The starting design is a 63-residue minibinder whose two helices lie against a bacteriocin biosynthesis cyclodehydratase domain-containing protein from Streptomyces. All structures and binding effects described here come from computation, not laboratory measurement.

Target: MAAALSLIAVGGFGERTAQLLSAQFTGSAVLSPDDVEQAFGTVRGTVVLTAQNPAPRLCERLDNLAYRFSRPWLPVVMDNSVVRVGPLIRPPYGPCFRCFQGRRAQHDREAAATALLHHSYDAGQQPGPGGFLPHHARLAAAVAATCLRAVPEAGAPDGPDDGIVTTIRLREWGIDRNHVVPRHSCPRCGPSAPVREAIGDSGPGRLRAALGPVRTAEAGR

Starting binder: MTPNERLIEELRDILDDLEEELEDLEEELEDADDDEDAEEIEAAIDQVRGGMSQARQLIRAFR

Predicted structure:
């Protein structure tokens, strides 16, 4: 039986996607973004944010709490042009949400310049009432549910969906799936990152994890 | 059933529902009385076809 979720829903897309996920994960709670600490207090399942708009401060707050409590969390976030499912974040393992944000900020600066030019030639439009179409939520929930059913047990260092982002493009018909590349400067994933305690390996794995230089060494230059 | 097989079944259900919606919209378009209504229906058709394309792409990606 799949573990119950703590769902935090923002906006109409967020509420619809959370409803679809809640129907598939018995015992899940849907919480207000004002109650984000409650999501980490009692339920041990994955914390899921479903949001109709980027919520950078809320995501930062969730990510900090996820690291404090060693809880997996998954963003499912719509913005004007895309829905992104993922990356699944499983503290203390990488890649982390801050690496995702850093890579997105770089890409968004480049895309914003292009979009500003295109916007001056084309009028943007919001799909449907409430700014989303029902199938957008259904597609997002289906992908998210698959990821959520595959979340590894605590202590497993690698998971099949770690760092994968599925992007559903709302204006083109495109679907992309990409891995987040850890940033060398990341205090959590970089070569100078602190030793993780959540290693459940029965052998000398705690020491190997602390000395795992190969996993992020390439990002240094 | 593998997790990918489960996802593909869900995506096919979504695709089937969108195909029904498309058929309904195409009938509605035939019955449209003026250009403004027809344009709204055509925009809805484009969105449904886009969603069908997305469902098909996801099926391919997880096959």
């Amino acid at each position: 039986m799949a573990a119950a979720l703590s769902l935090i829903a923002v906006g109409g897309f967020g509420e619809r996607t959370a409803q679809l996920l809640s129907a598939q994960f018995t015992g899940s709670a849907v919480l207000s973004p004002d109650d984000v600490e409650q999501a980490f207090g009692t339920v041990r399942g994955t914390v899921v944010l479903t949001a109709q708009n980027p919520a950078p401060r809320l995501c930062e707050r969730l990510d900090n709490l996820a690291y404090r409590f060693s809880r997996p969390w998954l963003p499912v976030v719509m913005d004007n042009s895309v829905v992104r499912v993922g990356p699944l974040i499983r503290p203390p393992y990488g890649p982390c949400f801050r690496c995702f944000q850093g890579r997105r900020a770089q890409h968004d600066r480049e895309a914003a310049a292009t979009a500003l030019l295109h916007h001056s030639y084309d009028a943007g439009q919001q799909p449907g009432p409430g700014g989303f179409l029902p199938h957008h939520a259904r597609l997002a929930a289906a992908v998210a549910a698959t990821c959520l059913r595959a979340v590894p047990e605590a202590g497993a260092p690698d998971g099949p969906d770690d760092g994968i982002v599925t992007t559903i493009r709302l204006r083109e018909w495109g679907i992309d799936r990409n891995h987040v590349v850890p940033r060398h400067s990341c205090p959590r994933c970089g070569p100078s990152a602190p030793v993780r305690e959540a290693i459940g390996d029965s052998g000398p794995g705690r020491l190997r994890a602390a000395l795992g230089p190969v996993r992020t060494a390439e990002a240094g230059r | 059933m593998t997790p990918n097989e489960r996802l593909i079944e869900e995506l096919r259900d979504i695709l089937d529902d969108l195909e029904e919606e498309l058929e309904d919209l195409e009938e509605e378009l035939e019955d449209a009385d003026d250009d403004e209504d027809a344009e709204e229906i055509e925009a809805a058709i484009d969105q449904v076809r886009g969603g069908m394309s997305q469902a098909r792409q996801l099926i391919r990606a997880f096959r």

The binder's first helix follows a target helix from His135 to Arg149. Its second helix reaches the target strand residues Trp173, Ile175 and Arg177, and both helices touch target Leu139. Each mutant is built on the running best and compared with it, beginning with this design.

The first mutant combines D13N, G51D and F62V. Asp13 grazes target Arg138, Gly51 grazes target His135 and Leu139, and Phe62 rests on target Arg177. Predicted affinity decreases sharply. The binder shifts, Asp51 meets target Trp173, Val62 has no steady partner, and binder Leu7 and Leu18 lose their packing. A charged side chain may not fit where glycine sat, though the shortened residue 62 could also be responsible.

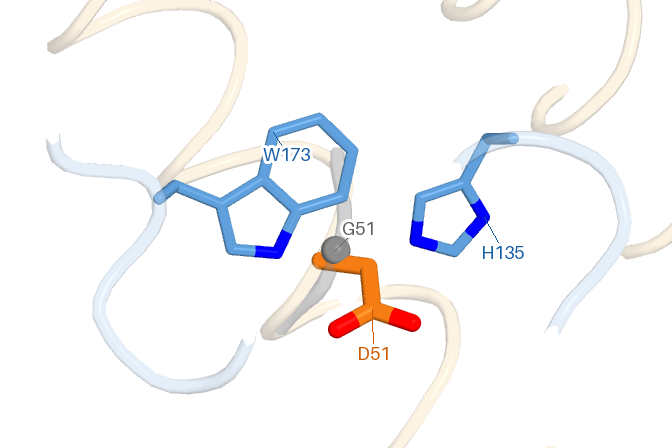
G51D near target His135 and Trp173, with the old binder laid onto the new pose (old side chains gray, new ones orange, target residues blue). Only one of the repeated predictions is pictured each time, with dashes for its possible hydrogen bonds; the text goes by what most predictions agree on, which may be fewer bonds.

R6Y replaces an arginine lying against target Arg149 despite their shared charge, and comes with G51N at the glycine near target Leu139. This mutant scores far below the running best. It has no reliable pose, but a second setback involving position 51 suggests that room there is limited.

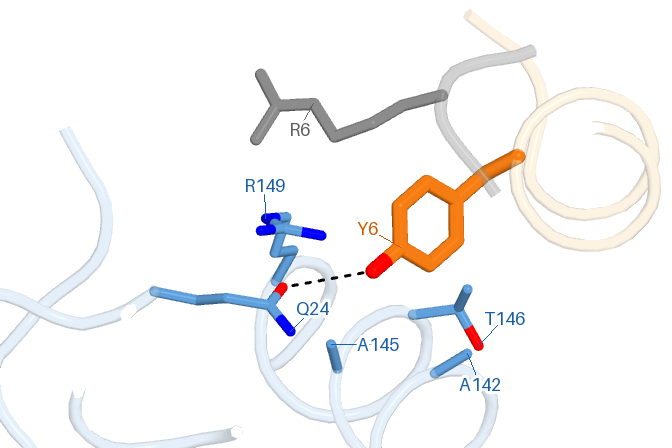
R6Y with target Ala142, Thr146 and Arg149.

Next come R6L, E10I and L18E, at residues that touch target Arg149, Ala142 and His135, respectively. Computed binding goes down steeply, and the binder cannot be placed with confidence. One possible cost is putting a charge where leucine covered the histidine ring.

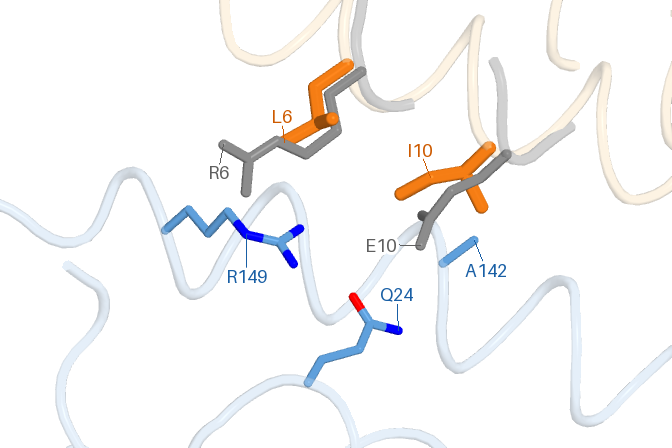
E10I and R6L with target Gln24, Ala142 and Arg149.

L7I alters a leucine nestled against target Ala142 and Thr146, while D17G removes an aspartate that forms a salt bridge with target Arg138. The pair ranks about level with the running best and is not kept. Ile7 holds both contacts and adds target Val143, whereas Gly17 has no lasting contact. Either the salt bridge matters little, or the added packing offsets its loss.

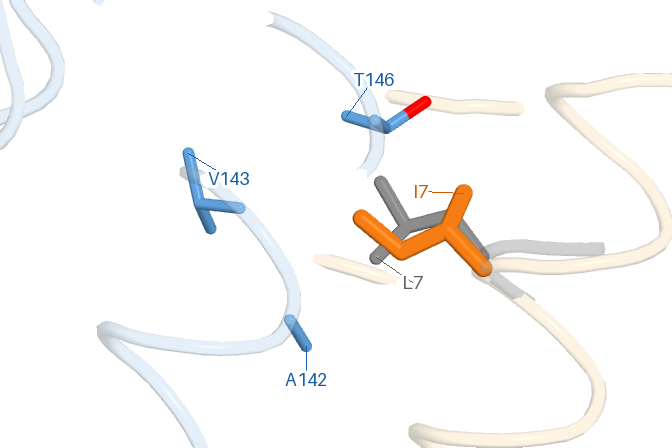
L7I with target Ala142, Val143 and Thr146.

P3V and A55M change two light contacts, Pro3 with target Thr146 and Ala55 with target Leu139. The mutant ranks much lower, with no dependable pose. Methionine may be too large for the alanine's space: a residue that makes little contact need not have room to grow.

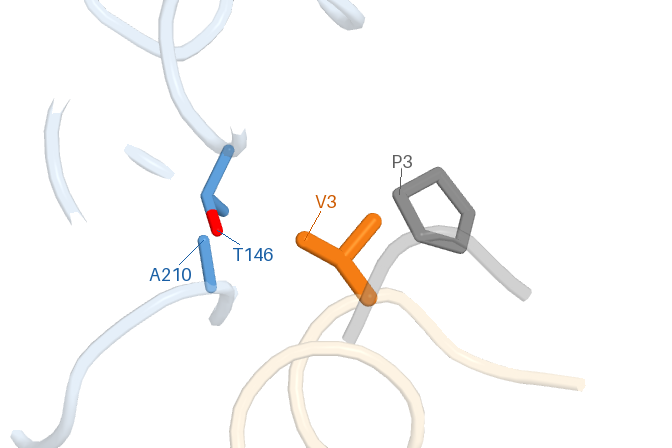
P3V with target Thr146 and Ala210.

R6M and F62L replace the residues resting on target Arg149 and Arg177, respectively. Predicted affinity decreases greatly, and the binder's position is uncertain. An aromatic ring can lie against arginine's flat, charged end in a way leucine cannot, which may explain part of the loss.

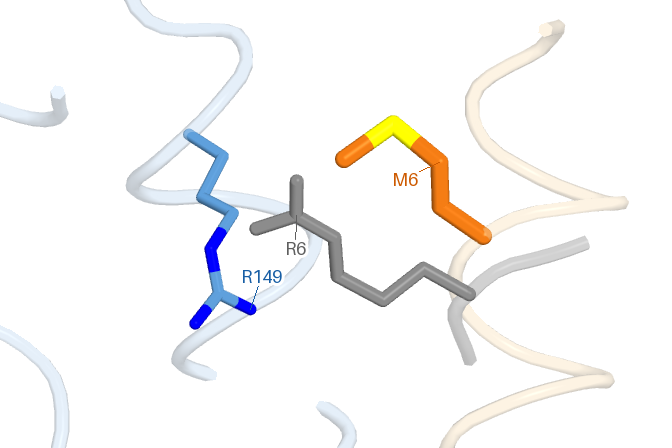
R6M with target Arg149.

R6D reverses the charge beside target Arg149, L7F enlarges the residue on target Ala142 and Thr146, and S53L alters a serine brushing target Trp173. Computed binding goes far down. Asp6 forms no steady salt bridge, Phe7 adds target Val143, and Leu53 still only brushes the tryptophan. Binder Gln57 loses its hydrogen bond to target Trp173 and its packing on Ile175, and binder Leu58 leaves target Leu139. The added bulk may be prying the second helix away.

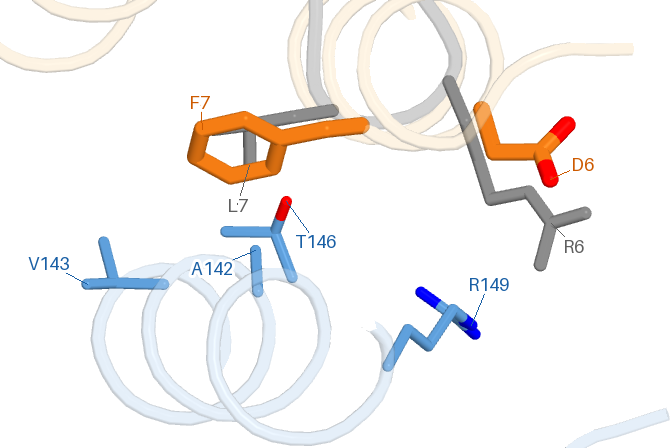
L7F and R6D with target Ala142, Val143, Thr146 and Arg149.

E10G strips away the side chain touching target Ala142, and L18I reshapes the one on target His135. The result scores well below the running best and yields no trustworthy pose. Both new residues favor helices less than the old ones do, so the first helix itself may suffer.

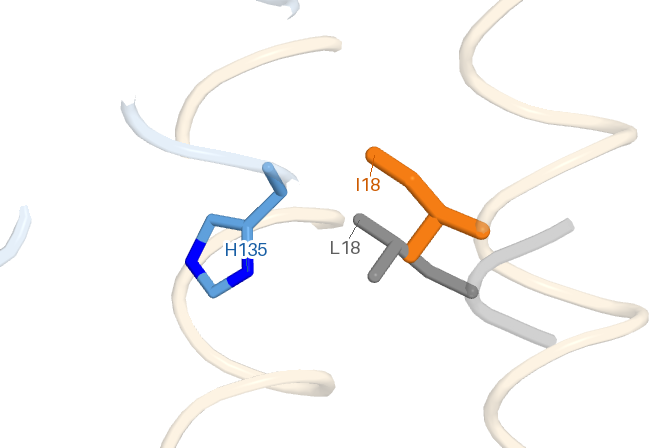
L18I with target His135.

D46E, Q57N and L58Y all fall on the second helix. Asp46 skims target Trp173, Gln57 hydrogen-bonds to the backbone of target Trp173 and Ile175, and Leu58 sits among target Leu139, Val143 and Ile175. Predicted affinity decreases heavily, with no convincing placement. Asparagine may be too short to reach the strand, and tyrosine may fit the leucine's hydrophobic site poorly.

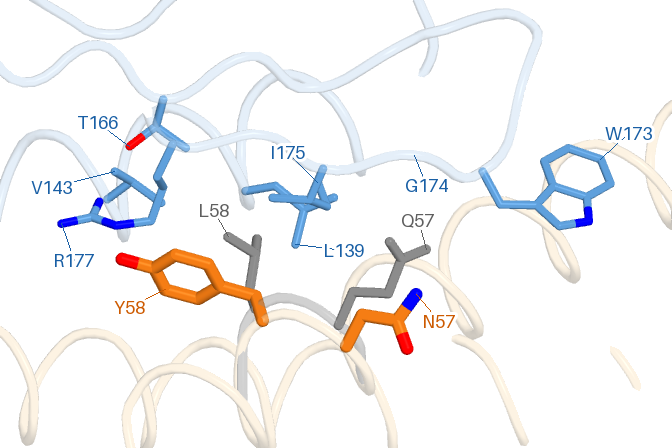
L58Y and Q57N laid onto the earlier design's pose, with target Leu139, Val143, Trp173 and Ile175.

P3I and G50F enlarge residues that lightly touch target Thr146 and Trp173, respectively. This mutant ranks far lower. Ile3 reaches target Val143, Thr146 and Arg177, while Phe50 only grazes target Arg171 and Trp173. The binder shifts, pulling its Arg6 off target Arg149 and its Leu7 off target Ala142. The new contacts apparently fail to make up for the original fit.

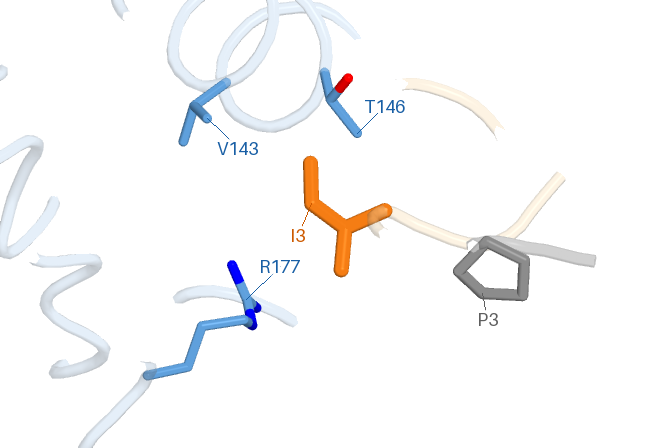
P3I with target Val143, Thr146 and Arg177, the old binder laid onto the new pose.

E10Y changes the glutamate on target Ala142, and I14V trims an isoleucine touching target Arg138 and Leu139. Computed binding goes down, though less drastically. Tyr10 keeps the alanine contact, but Val14 reaches only the arginine. Losing hydrophobic contact with target Leu139 is a likely cost.

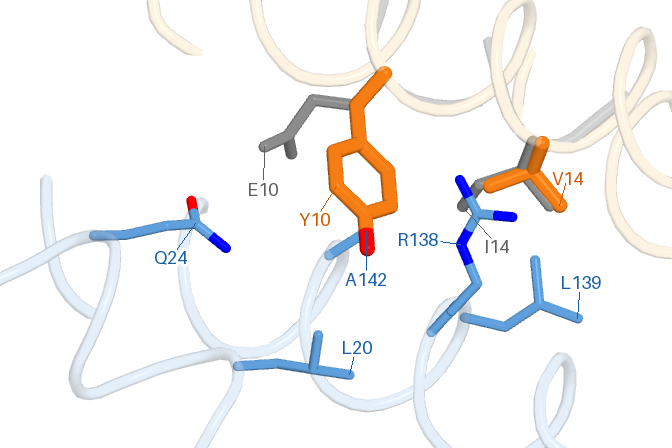
E10Y and I14V with target Arg138, Leu139 and Ala142.

D17I replaces the salt-bridge partner of target Arg138, and D46N neutralizes the aspartate at the edge of target Trp173. The pair scores clearly below the running best. Ile17 leans on the arginine, and Asn46 remains a glancing contact. Binder Glu10 and Glu21 gain salt bridges to target Arg149 and Arg138, respectively, but Glu10 leaves target Ala142 and binder Leu58 leaves target Leu139. Extra salt bridges seem no guarantee of a better interface.

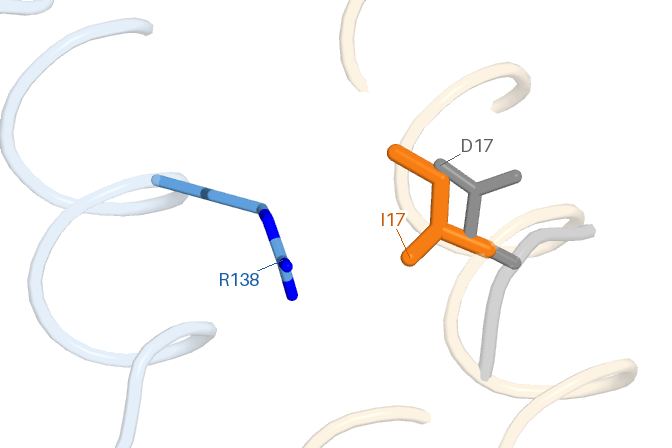
D17I with target Arg138.

Q54M changes a glutamine that touches target Leu139, Trp173 and Ile175 and hydrogen-bonds to the backbone of target Arg169. It comes with L58Q, at the leucine on target Leu139, Val143 and Ile175. Predicted affinity decreases markedly, and no firm pose emerges. A polar amide probably suits the leucine's oily surroundings badly, although the methionine may contribute.

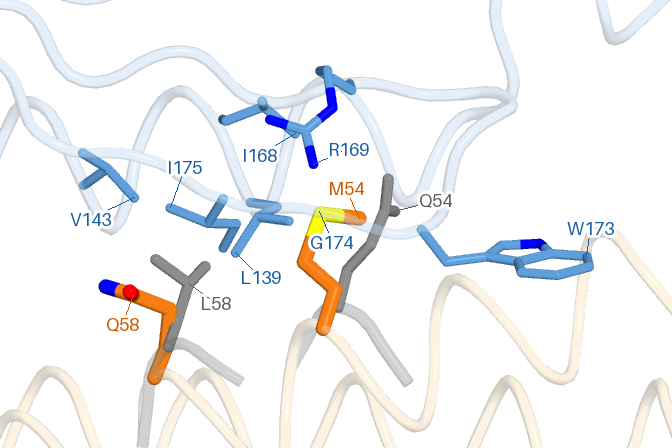
Q54M and L58Q with target Leu139, Val143, Arg169, Trp173 and Ile175.

E30G and A43N alter residues with no steady target contact, while D46Y replaces the aspartate skimming target Trp173. The mutant ranks higher and becomes the running best, with all three swaps carried forward. Tyr46 packs against the tryptophan, and binder Gln54 gains contact with target Ile168. Gly30 and Asn43 stay clear of the target, so pairing two aromatic rings is the likeliest explanation, though the tyrosine is never tested alone.

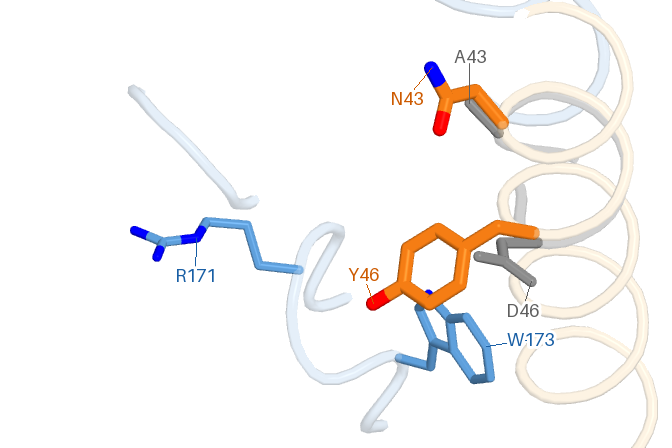
D46Y and A43N with target Arg171 and Trp173.

On this new background come I14Q, Q54R and L58Y. Ile14 touches target Arg138 and Leu139, Gln54 lies among target Leu139, Ile168, Trp173 and Ile175, and Leu58 contacts target Leu139, Val143 and Ile175. Computed binding goes down a long way, leaving the pose unresolved. Each swap brings a polar or charged group to a largely hydrophobic surface, and any of them could account for the drop.

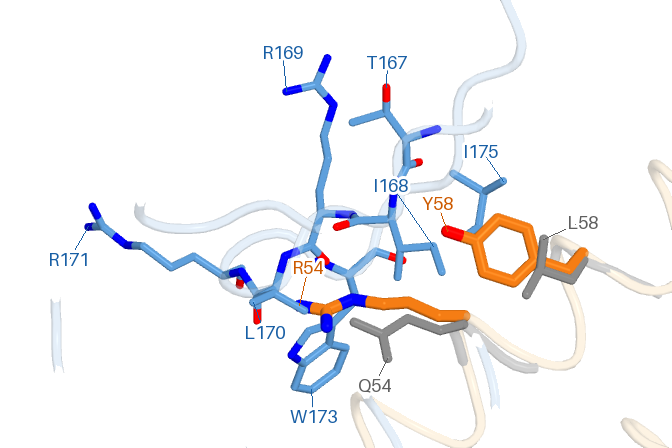
Q54R and L58Y laid onto the earlier design's pose, with target Ile168, Arg169, Trp173 and Ile175.

D37E lengthens a residue with no regular target partner, and Q54I replaces the glutamine bonded to the backbone of target Arg169. Predicted affinity increases, and both swaps join the running best. Glu37 stays off the interface, while Ile54 gives up the hydrogen bond and packs on target Ile168, Leu170 and Trp173. Binder Tyr46 gains a hydrogen bond to the backbone of target Arg171, and binder Arg49 settles on target Trp173. Binder Gln57 loses its packing on target Gly174 and Ile175, and binder Leu58 loses target Leu139. A compact hydrophobic side chain probably suits this patch well enough to outweigh those losses.

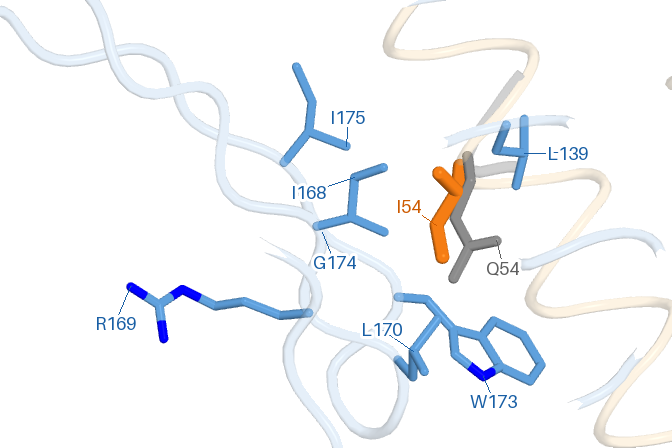
Q54I with target Ile168, Arg169, Leu170 and Trp173.

The best design overall therefore carries E30G, D37E, A43N, D46Y and Q54I. It scores far above the starting design, and its interface is predicted with confidence.

Final binder: MTPNERLIEELRDILDDLEEELEDLEEELGDADDDEEAEEIENAIYQVRGGMSIARQLIRAFR

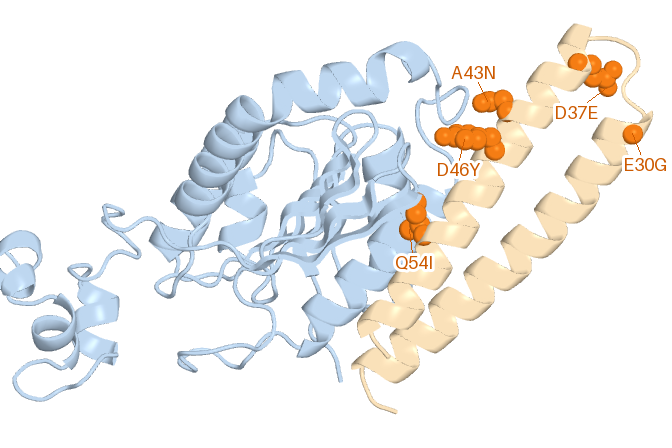
The final complex, with the target pale blue, the binder pale orange and side chains that differ from the start as orange spheres.

The predictions favor a binder that surrounds target Trp173. In the best design, binder Tyr46, Arg49, Ser53 and Ile54 all pack against it, with an aromatic ring at 46 and a branched hydrophobic residue at 54 the likeliest sources of improvement. They also favor keeping binder Gln57 for hydrogen bonds to the target strand's backbone, Leu58 for target Val143 and Ile175, and Phe62 for target Arg177. On the binder's first helix, leucine or perhaps isoleucine suits position 7, while Ile14 covers target Leu139 and Leu18 covers target His135.

The changes to avoid appear to be larger residues at binder positions 50, 51 and 55, polar groups at 14, 18 and 58, and shorter side chains at 14 and 57. Every mutant replacing binder Arg6 also ranks far lower, despite the like charge of target Arg149. Because swaps always come in groups, these preferences remain inferences, but together they favor close packing and an undisturbed pose over additional salt bridges.